# Substitutions in a nanobody against ribosomal protein bS6

The starting design was a nanobody that lay across the β-strands of its target, small ribosomal subunit protein bS6 from Nitrospirota. Every structure and binding outcome here was computed, and none was measured.

Target: MELYESLFIIRPTLSDEETTTLIEKMKGTVTKNGATLVRAENWGRKKLAYEIKRERKGTYVYFYFQGPGTTIADLERAYRLEDSIIKFLTVKLEQEPAPPRGAPVAAPAAQGATVGGVQ

Starting nanobody: EVQLVESGGGLVQPGRSLTLSCAASGFTIGFYRMGWYRQAPGKQRELVAAIDNEDINYADSVKGRFTISRDNAKNSIYLQMNSLRPEDTALYYCAAVHLFLDEGFFWGQGTQVTVSS

The two are predicted to dock like this:
Amino acid sequence: MELYESLFIIRPTLSDEETTTLIEKMKGTVTKNGATLVRAENWGRKKLAYEIKRERKGTYVYFYFQGPGTTIADLERAYRLEDSIIKFLTVKLEQEPAPPRGAPVAAPAAQGATVGGVQ
Amino acid sequence: EVQLVESGGGLVQPGRSLTLSCAASGFTIGFYRMGWYRQAPGKQRELVAAIDNEDINYADSVKGRFTISRDNAKNSIYLQMNSLRPEDTALYYCAAVHLFLDEGFFWGQGTQVTVSS
Repeated sequence: MELYESLFIIRPTLSDEETTTLIEKMKGTVTKNGATLVRAENWGRKKLAYEIKRERKGTYVYFYFQGPGTTIADLERAYRLEDSIIKFLTVKLEQEPAPPRGAPVAAPAAQGATVGGVQ
Repeated sequence: EVQLVESGGGLVQPGRSLTLSCAASGFTIGFYRMGWYRQAPGKQRELVAAIDNEDINYADSVKGRFTISRDNAKNSIYLQMNSLRPEDTALYYCAAVHLFLDEGFFWGQGTQVTVSS
């Protein structure tokens, strides 16, 4: 059993209901083979650093789950089949993650806005 | 809390080596492009080295002497600095930027490297 974080970006043009339905479908993909979905969070609409599949914003969804490595193959296959999922990435963890937090302000030369706990 | 904490800086003689470490907390470095930047007194902050899932970049001035690396198990990046020169003297910052979200840069507080006789 391994620990994973996975994120995916949903097109901003989906309704709230369509977005929720898609998220529930992906949750089901994680759990159907016995993986434990520990956290599933909709972080809302986020700006993209660059255009992805003609979108400059998207809904950021975060999963943290525990399961066999085969869960990743199934989940990423499901992501690839969804036209409304424009980007995804899954990483393997060695330890339980701290709750993820938003990031500071961009700059090549400036300290960004306050990191997480400063909120 | 999202933090980047640098360590390993110090005073060294020219030609010696030093290893910098940056430990990340509050986020998984695998979703980010991580890097080392440096700022000498009176100069602009400049990229030294950067690493993500796909590639590694170095500033021309450090190629062949510095090596960036990543340890996902420790959620950390490192900078091995060999053949140090006085012009490498600077405050060295760890930085992170999300691979595809426009969140800006996370910055550490910096660790001082001083290379002098």

Numbering runs sequentially along each chain and follows no antibody scheme.

In CDR1, Phe31 rested on target Glu5, Leu7, Leu89 and Val91, while Thr28 hydrogen-bonded to Glu5. In CDR3, Phe100 covered target Leu7, Ile9, Tyr50, Lys87 and Leu89, Leu101 lay against target Lys46 and Tyr60, and Asp102 paired with target Lys47. Binder Phe106 and Trp107 reached the target's long C-terminal tail.

## 1. Glu103 to Phe

The Glu103 to Phe mutant was predicted to be strongly affinity-reducing. This CDR3 glutamate had only grazed target Pro104, yet the variant could not be placed with confidence. So slight a contact does not explain the loss.

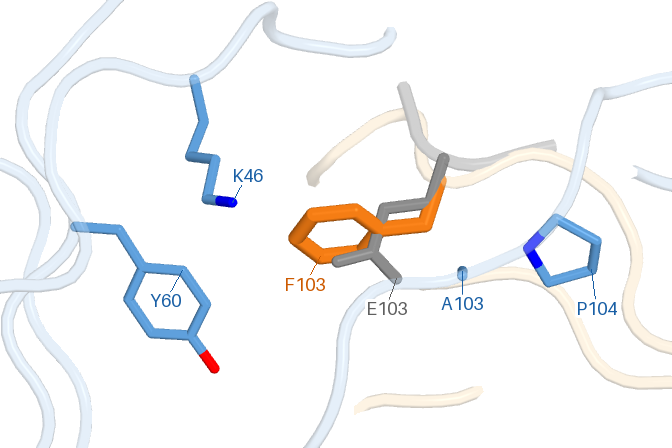
Glu103 to Phe laid onto the parent's pose, with the old side chain gray, the new one orange, and target Lys46, Tyr60, Ala103 and Pro104 blue. The close-ups each come from a single predicted structure, whose polar contacts are dashed; the text counts only contacts that most of the models share.

## 2. Gly104 to Phe

With Gly104 to Phe installed, the nanobody was modelled as a far inferior binder. The glycine had no lasting target contact, and the variant had no reliable pose. Glycine allows backbone angles that other residues resist, which CDR3 may have needed.

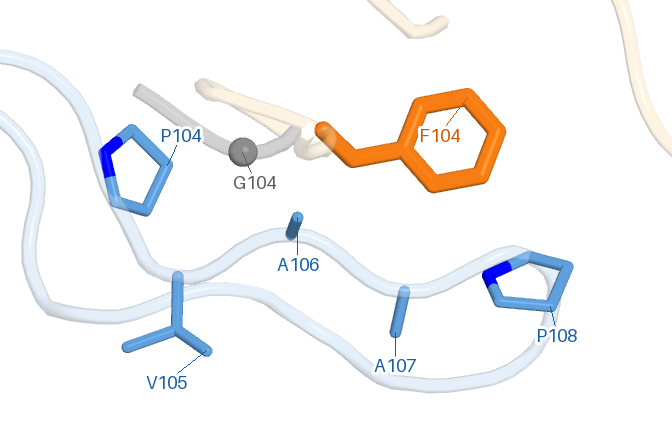
Gly104 to Phe overlaid on the parent's pose, beside target Pro104 through Pro108.

## 3. Glu103 to Ile

With Glu103 to Ile, predicted binding ranked far below the parent's. A light touch on target Pro104 gave way to an uncertain placement. Aromatic and branched hydrophobes had now both fared badly, suggesting that the loop preferred a polar or charged residue here.

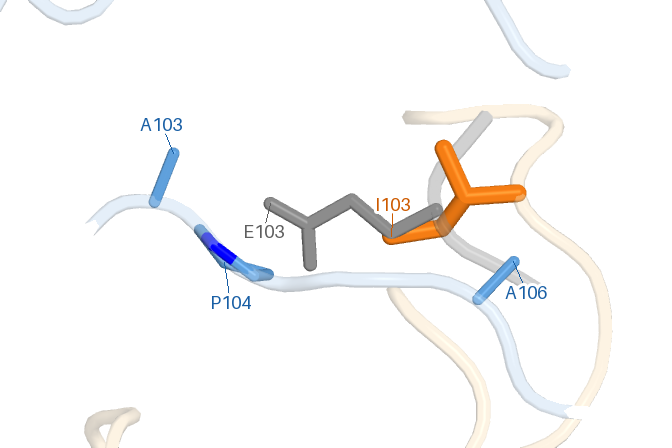
Glu103 to Ile near target Ala103, Pro104 and Ala106.

## 4. Thr28 to Gly, Gly30 to Phe and Phe105 to Val

With Thr28 to Gly, Gly30 to Phe and Phe105 to Val, the binder was expected to grip the target much worse. In the parent, Thr28 hydrogen-bonded to target Glu5, Gly30 brushed target Leu89 and Val91, and Phe105 skimmed target Ala107. No dependable pose emerged. Losing the threonine hydroxyl or crowding position 30 could have hurt, but the three effects cannot be separated.

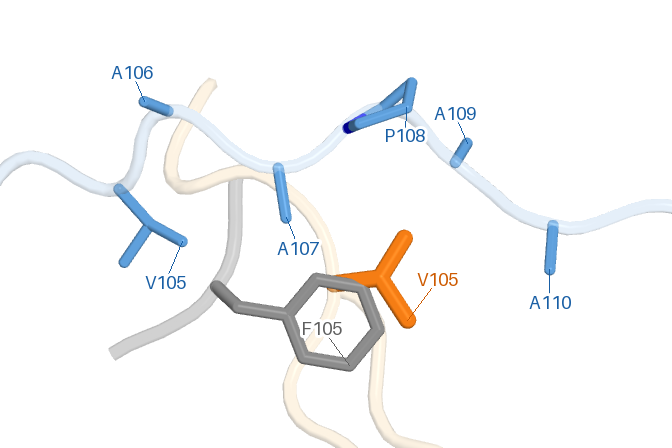
Phe105 to Val alongside target Val105 through Ala110.

## 5. Leu101 to Ile

As for Leu101 to Ile, the design ended up binding worse in the prediction. The leucine had nestled against target Lys46 and Tyr60, whereas the variant's position was unresolved. Isoleucine is the same size but branches nearer the backbone, so shape probably mattered here.

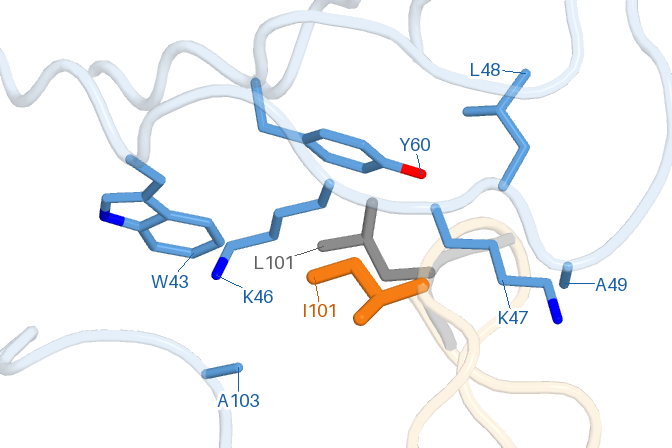
Leu101 to Ile among target residues including Trp43, Lys46 and Tyr60.

## 6. Gly104 to Ala

When Gly104 to Ala was made, computed recognition of the target deteriorated sharply. There had been no stable contact to lose, yet the pose became uncertain. A methyl group was poorly tolerated, just as a ring had been, which points to a need for glycine's backbone freedom or very small size.

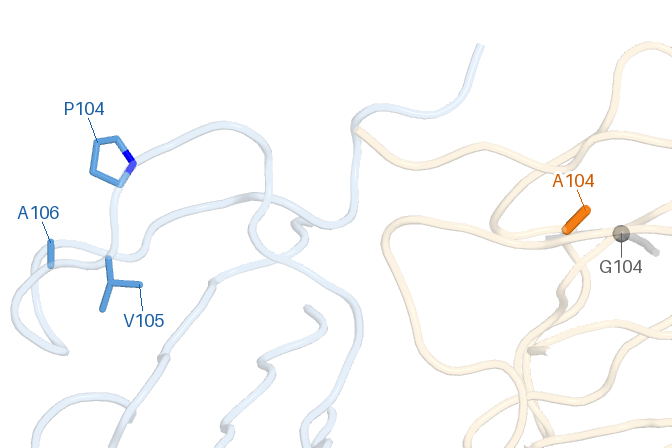
Gly104 to Ala next to target Pro104, Val105 and Ala106.

## 7. Val97 to Ser

The Val97 to Ser mutant was predicted to be affinity-enhancing and became the parent. Neither residue held a steady target contact at this stage, but the pose shifted. A smaller, polar side chain at the base of CDR3 may have let the loop settle differently.

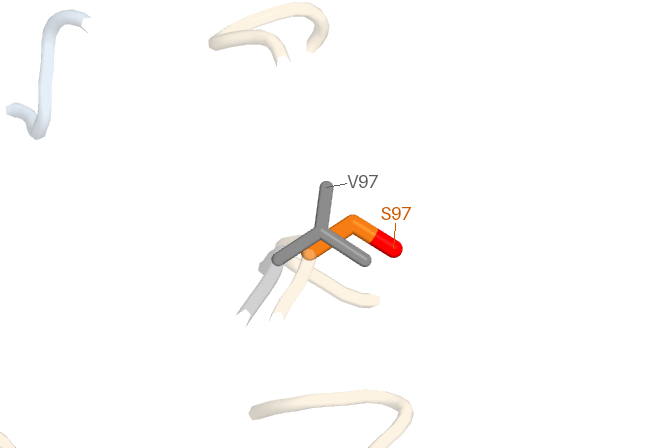
Val97 to Ser, with no target residue close enough to draw.

## 8. Gly30 to Arg

With Gly30 to Arg installed on the Ser97 parent, the nanobody proved a far inferior binder in the calculation. Glycine had just reached target Leu89 and Val91, and the variant found no convincing placement. A long, charged side chain plausibly fitted poorly beside that hydrophobic surface.

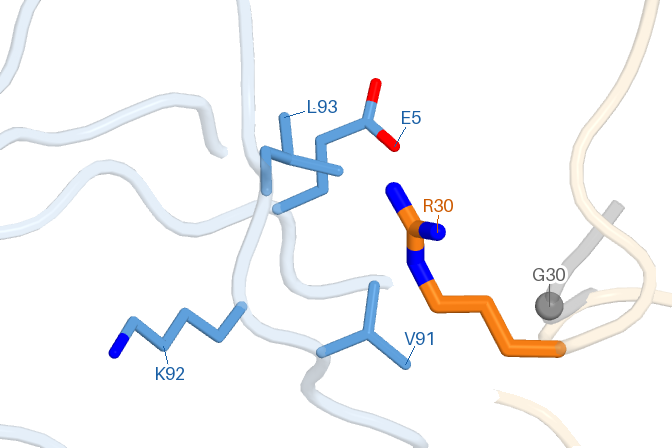
Gly30 to Arg near target Glu5, Val91, Lys92 and Leu93.

## 9. Asp102 to Phe

With Asp102 to Phe, the design ranked far below the parent in predicted binding. The aspartate had held target Lys47 through packing, a salt bridge and a hydrogen bond between backbones. The variant could not be positioned reliably, but phenylalanine cannot supply the charge, a likely part of the cost.

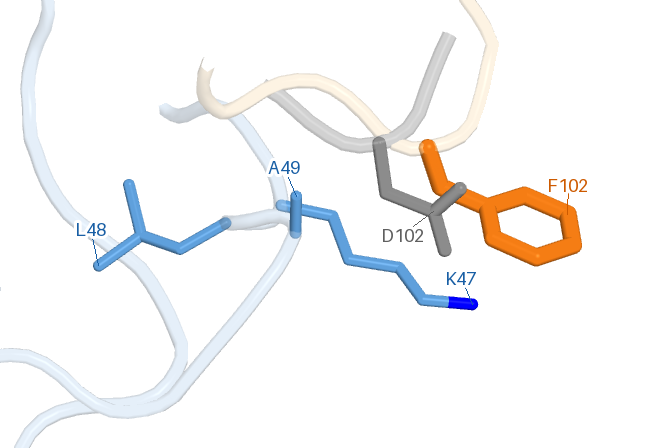
Asp102 to Phe laid onto the parent's pose, by target Lys47, Leu48 and Ala49.

## 10. Phe106 to Tyr

With Phe106 to Tyr, the binder was expected to grip about as well as before, and the parent was kept. Phe106 had no persistent contact in the Ser97 parent, and the tyrosine only brushed target Ala107 in a shifted pose. The hydroxyl apparently added little.

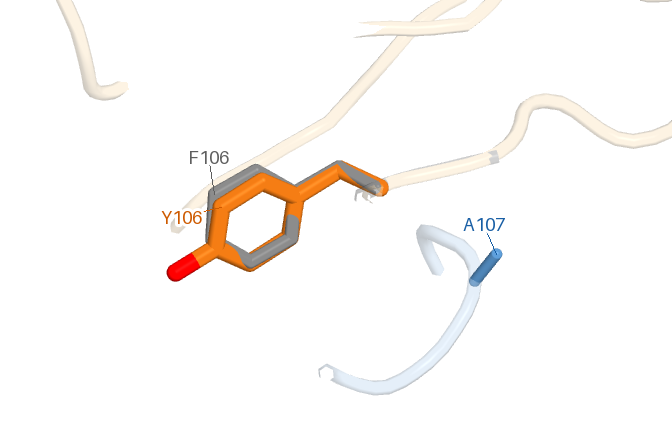
Phe106 to Tyr near target Ala107, with the parent laid onto the new pose.

## 11. Asp102 to Trp

As for Asp102 to Trp, modelled binding ended up much worse. The salt bridge to target Lys47 was no longer possible, and no trustworthy pose remained. As with phenylalanine, lost charge and added bulk may both have contributed.

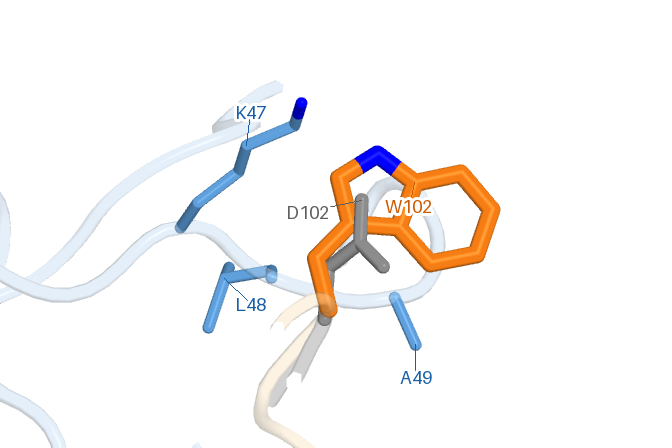
Asp102 to Trp overlaid on the parent's pose, with target Lys47, Leu48 and Ala49.

## 12. Phe31 to Tyr

Once Phe31 to Tyr was made, predicted recognition deteriorated severely. The phenyl ring had sat on target Glu5, Leu7, Leu89 and Val91, while the variant's placement was doubtful. This largely nonpolar patch probably lacked either room or a partner for a buried hydroxyl.

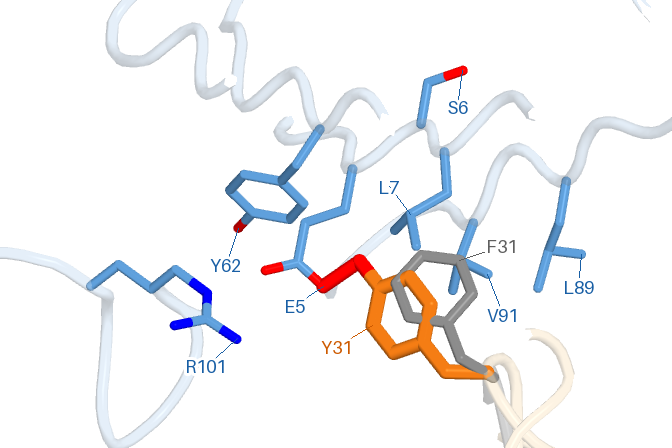
Phe31 to Tyr amid target residues including Glu5, Leu7, Tyr62, Leu89 and Val91.

## 13. Thr28 to Asn, Asp55 to Arg and Phe105 to Thr

The mutant combining Thr28 to Asn, Asp55 to Arg and Phe105 to Thr was computed to be affinity-enhancing, and all three substitutions were carried forward. Thr28 had been hydrogen-bonding to target Glu5 and Arg101, and Asn28 kept the bond to Glu5. Position 55 in CDR2 made no steady contact before or after. Thr105 lightly met target Ala106 and Ala107, where Phe105 had held nothing consistently. The pose also moved, and no single substitution can take the credit.

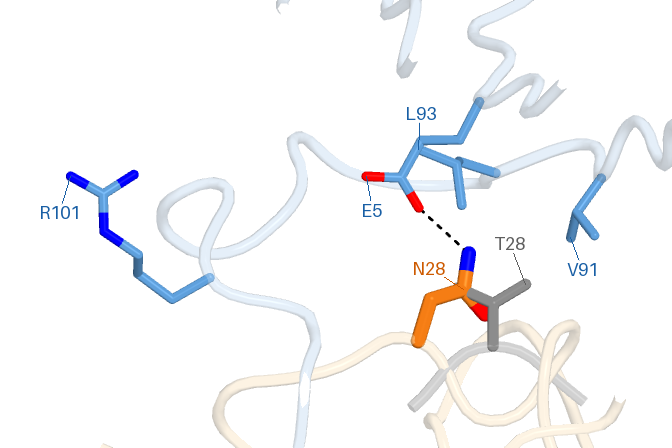
Thr28 to Asn with target Glu5, Val91, Leu93 and Arg101.

## 14. Phe100 to His

With Phe100 to His installed, the nanobody was predicted to be a far inferior binder. Phe100 had covered target Leu7, Ile9, Lys87 and Leu89, its backbone hydrogen-bonded to that of target Ala49. The variant lacked a well-defined pose. A smaller, more polar ring was presumably a poor match for those aliphatic side chains.

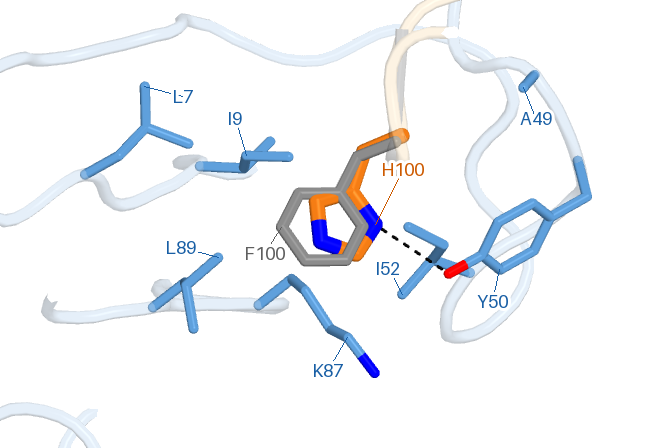
Phe100 to His among target residues including Leu7, Ile9, Ala49, Lys87 and Leu89.

## 15. Gly30 to Ile

With Gly30 to Ile, the design ranked below the parent in computed binding. Where glycine had grazed target Leu89 and Val91, isoleucine packed against Val91, and binder Phe100 gained packing on target Tyr50. These added contacts do not explain the decline. Every variant replacing Gly30 had lost ground, so CDR1 may have needed a small or flexible residue there.

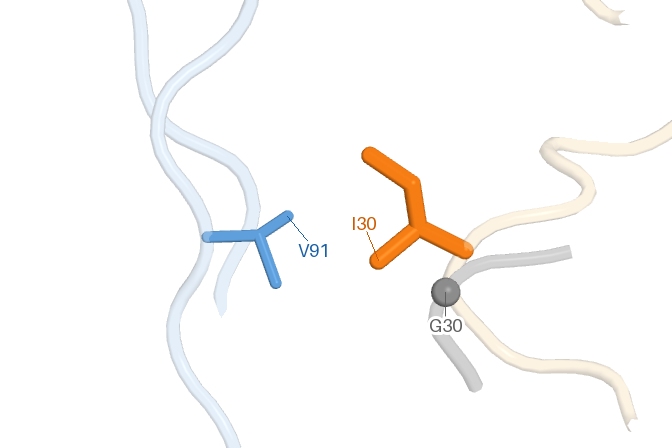
Gly30 to Ile beside target Val91.

## 16. Tyr32 to Pro

With Tyr32 to Pro, the modelled grip on the target was much worse. The tyrosine had leaned on target Pro104, and the variant could not be confidently located. Proline removes the aromatic ring and constrains the backbone, which may also have disturbed the binder's neighbouring Phe31.

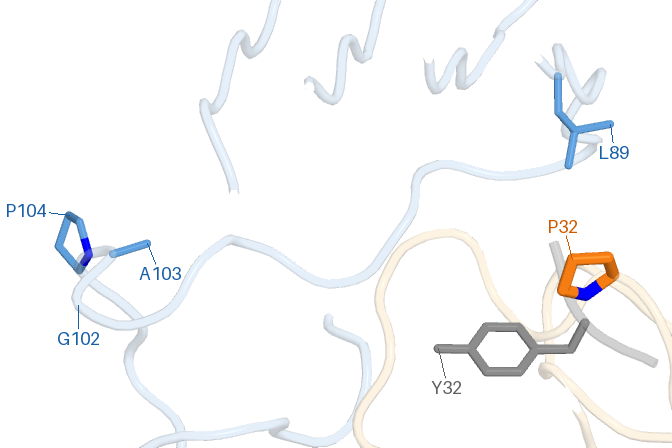
Tyr32 to Pro near target Leu89, Gly102, Ala103 and Pro104.

## 17. Asp102 to Ile

As for Asp102 to Ile, the nanobody was predicted to bind worse. Isoleucine kept the backbone hydrogen bond and packing with target Lys47 and added packing on target Leu48 and Ala49, but gave up the salt bridge. All three uncharged replacements had fallen short, suggesting that the charge pair was worth more than extra hydrophobic contact.

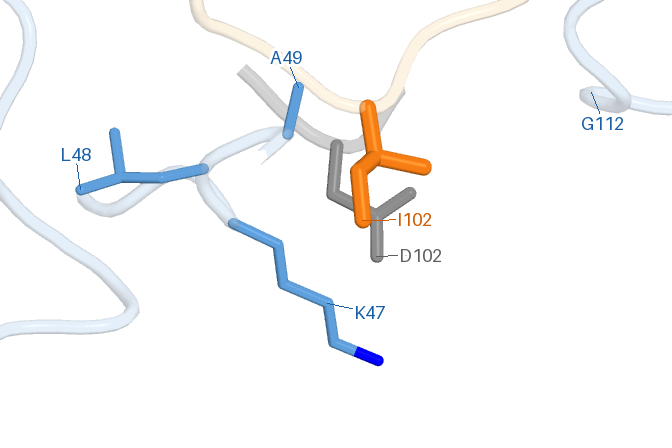
Asp102 to Ile with target Lys47, Leu48, Ala49 and Gly112.

## 18. Ile29 to Phe

When Ile29 to Phe was made, predicted recognition improved, and the substitution was kept. Neither side chain engaged the target steadily, but the pose shifted. Binder Phe31 gained packing on target Ser6 and Tyr62, and binder Arg33 gained a hydrogen bond to the backbone of target Val115. The larger residue may have repositioned CDR1 from within the nanobody.

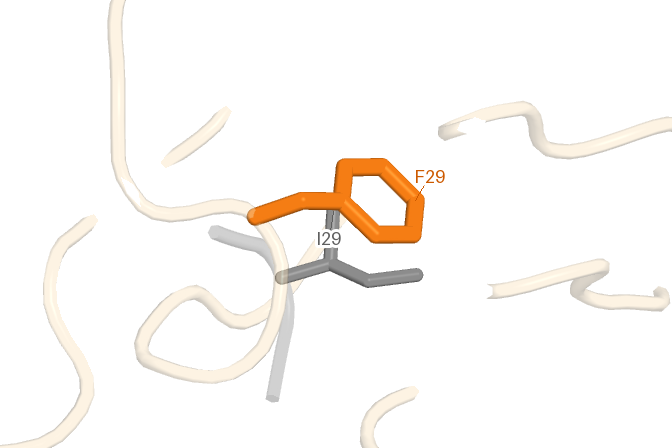
Ile29 to Phe, with no target residue near enough to be shown.

## What this target wants from a binder

The best design carried Thr28 to Asn, Ile29 to Phe, Asp55 to Arg, Val97 to Ser and Phe105 to Thr. It ranked far above the start in predicted binding, with a confidently modelled interface.

Final nanobody: EVQLVESGGGLVQPGRSLTLSCAASGFNFGFYRMGWYRQAPGKQRELVAAIDNERINYADSVKGRFTISRDNAKNSIYLQMNSLRPEDTALYYCAASHLFLDEGTFWGQGTQVTVSS

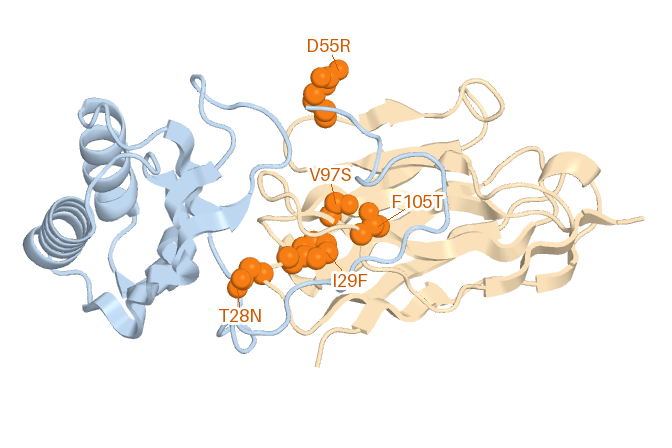
The final complex, with the target pale blue, the binder pale orange and side chains that differ from the start as orange spheres.

The predictions favored phenylalanine at binder positions 31 and 100, covering the hydrophobic strand surface around target Leu7 and Leu89. Beside these, they favored Leu101 against target Lys46 and Tyr60, an acidic residue at 102 for target Lys47, and a hydrogen-bonding side chain at 28 for target Glu5.

In the final model the target's tail also lay along the nanobody. Binder Tyr32 met target Pro104, binder Arg33, Tyr37, Ser97 and Thr105 hydrogen-bonded to the tail's backbone, and binder Arg55 rested on target Val118. Such a tail may be mobile, so these contacts deserve caution. Serine at binder position 97 and phenylalanine at 29 each helped without a steady contact when introduced, probably by adjusting the loops.

The predictions disfavored more polar rings at binder positions 31 and 100, β-branching at 101, hydrophobic replacements for Asp102 or Glu103, proline at 32, and every side chain tried in place of Gly30 or Gly104.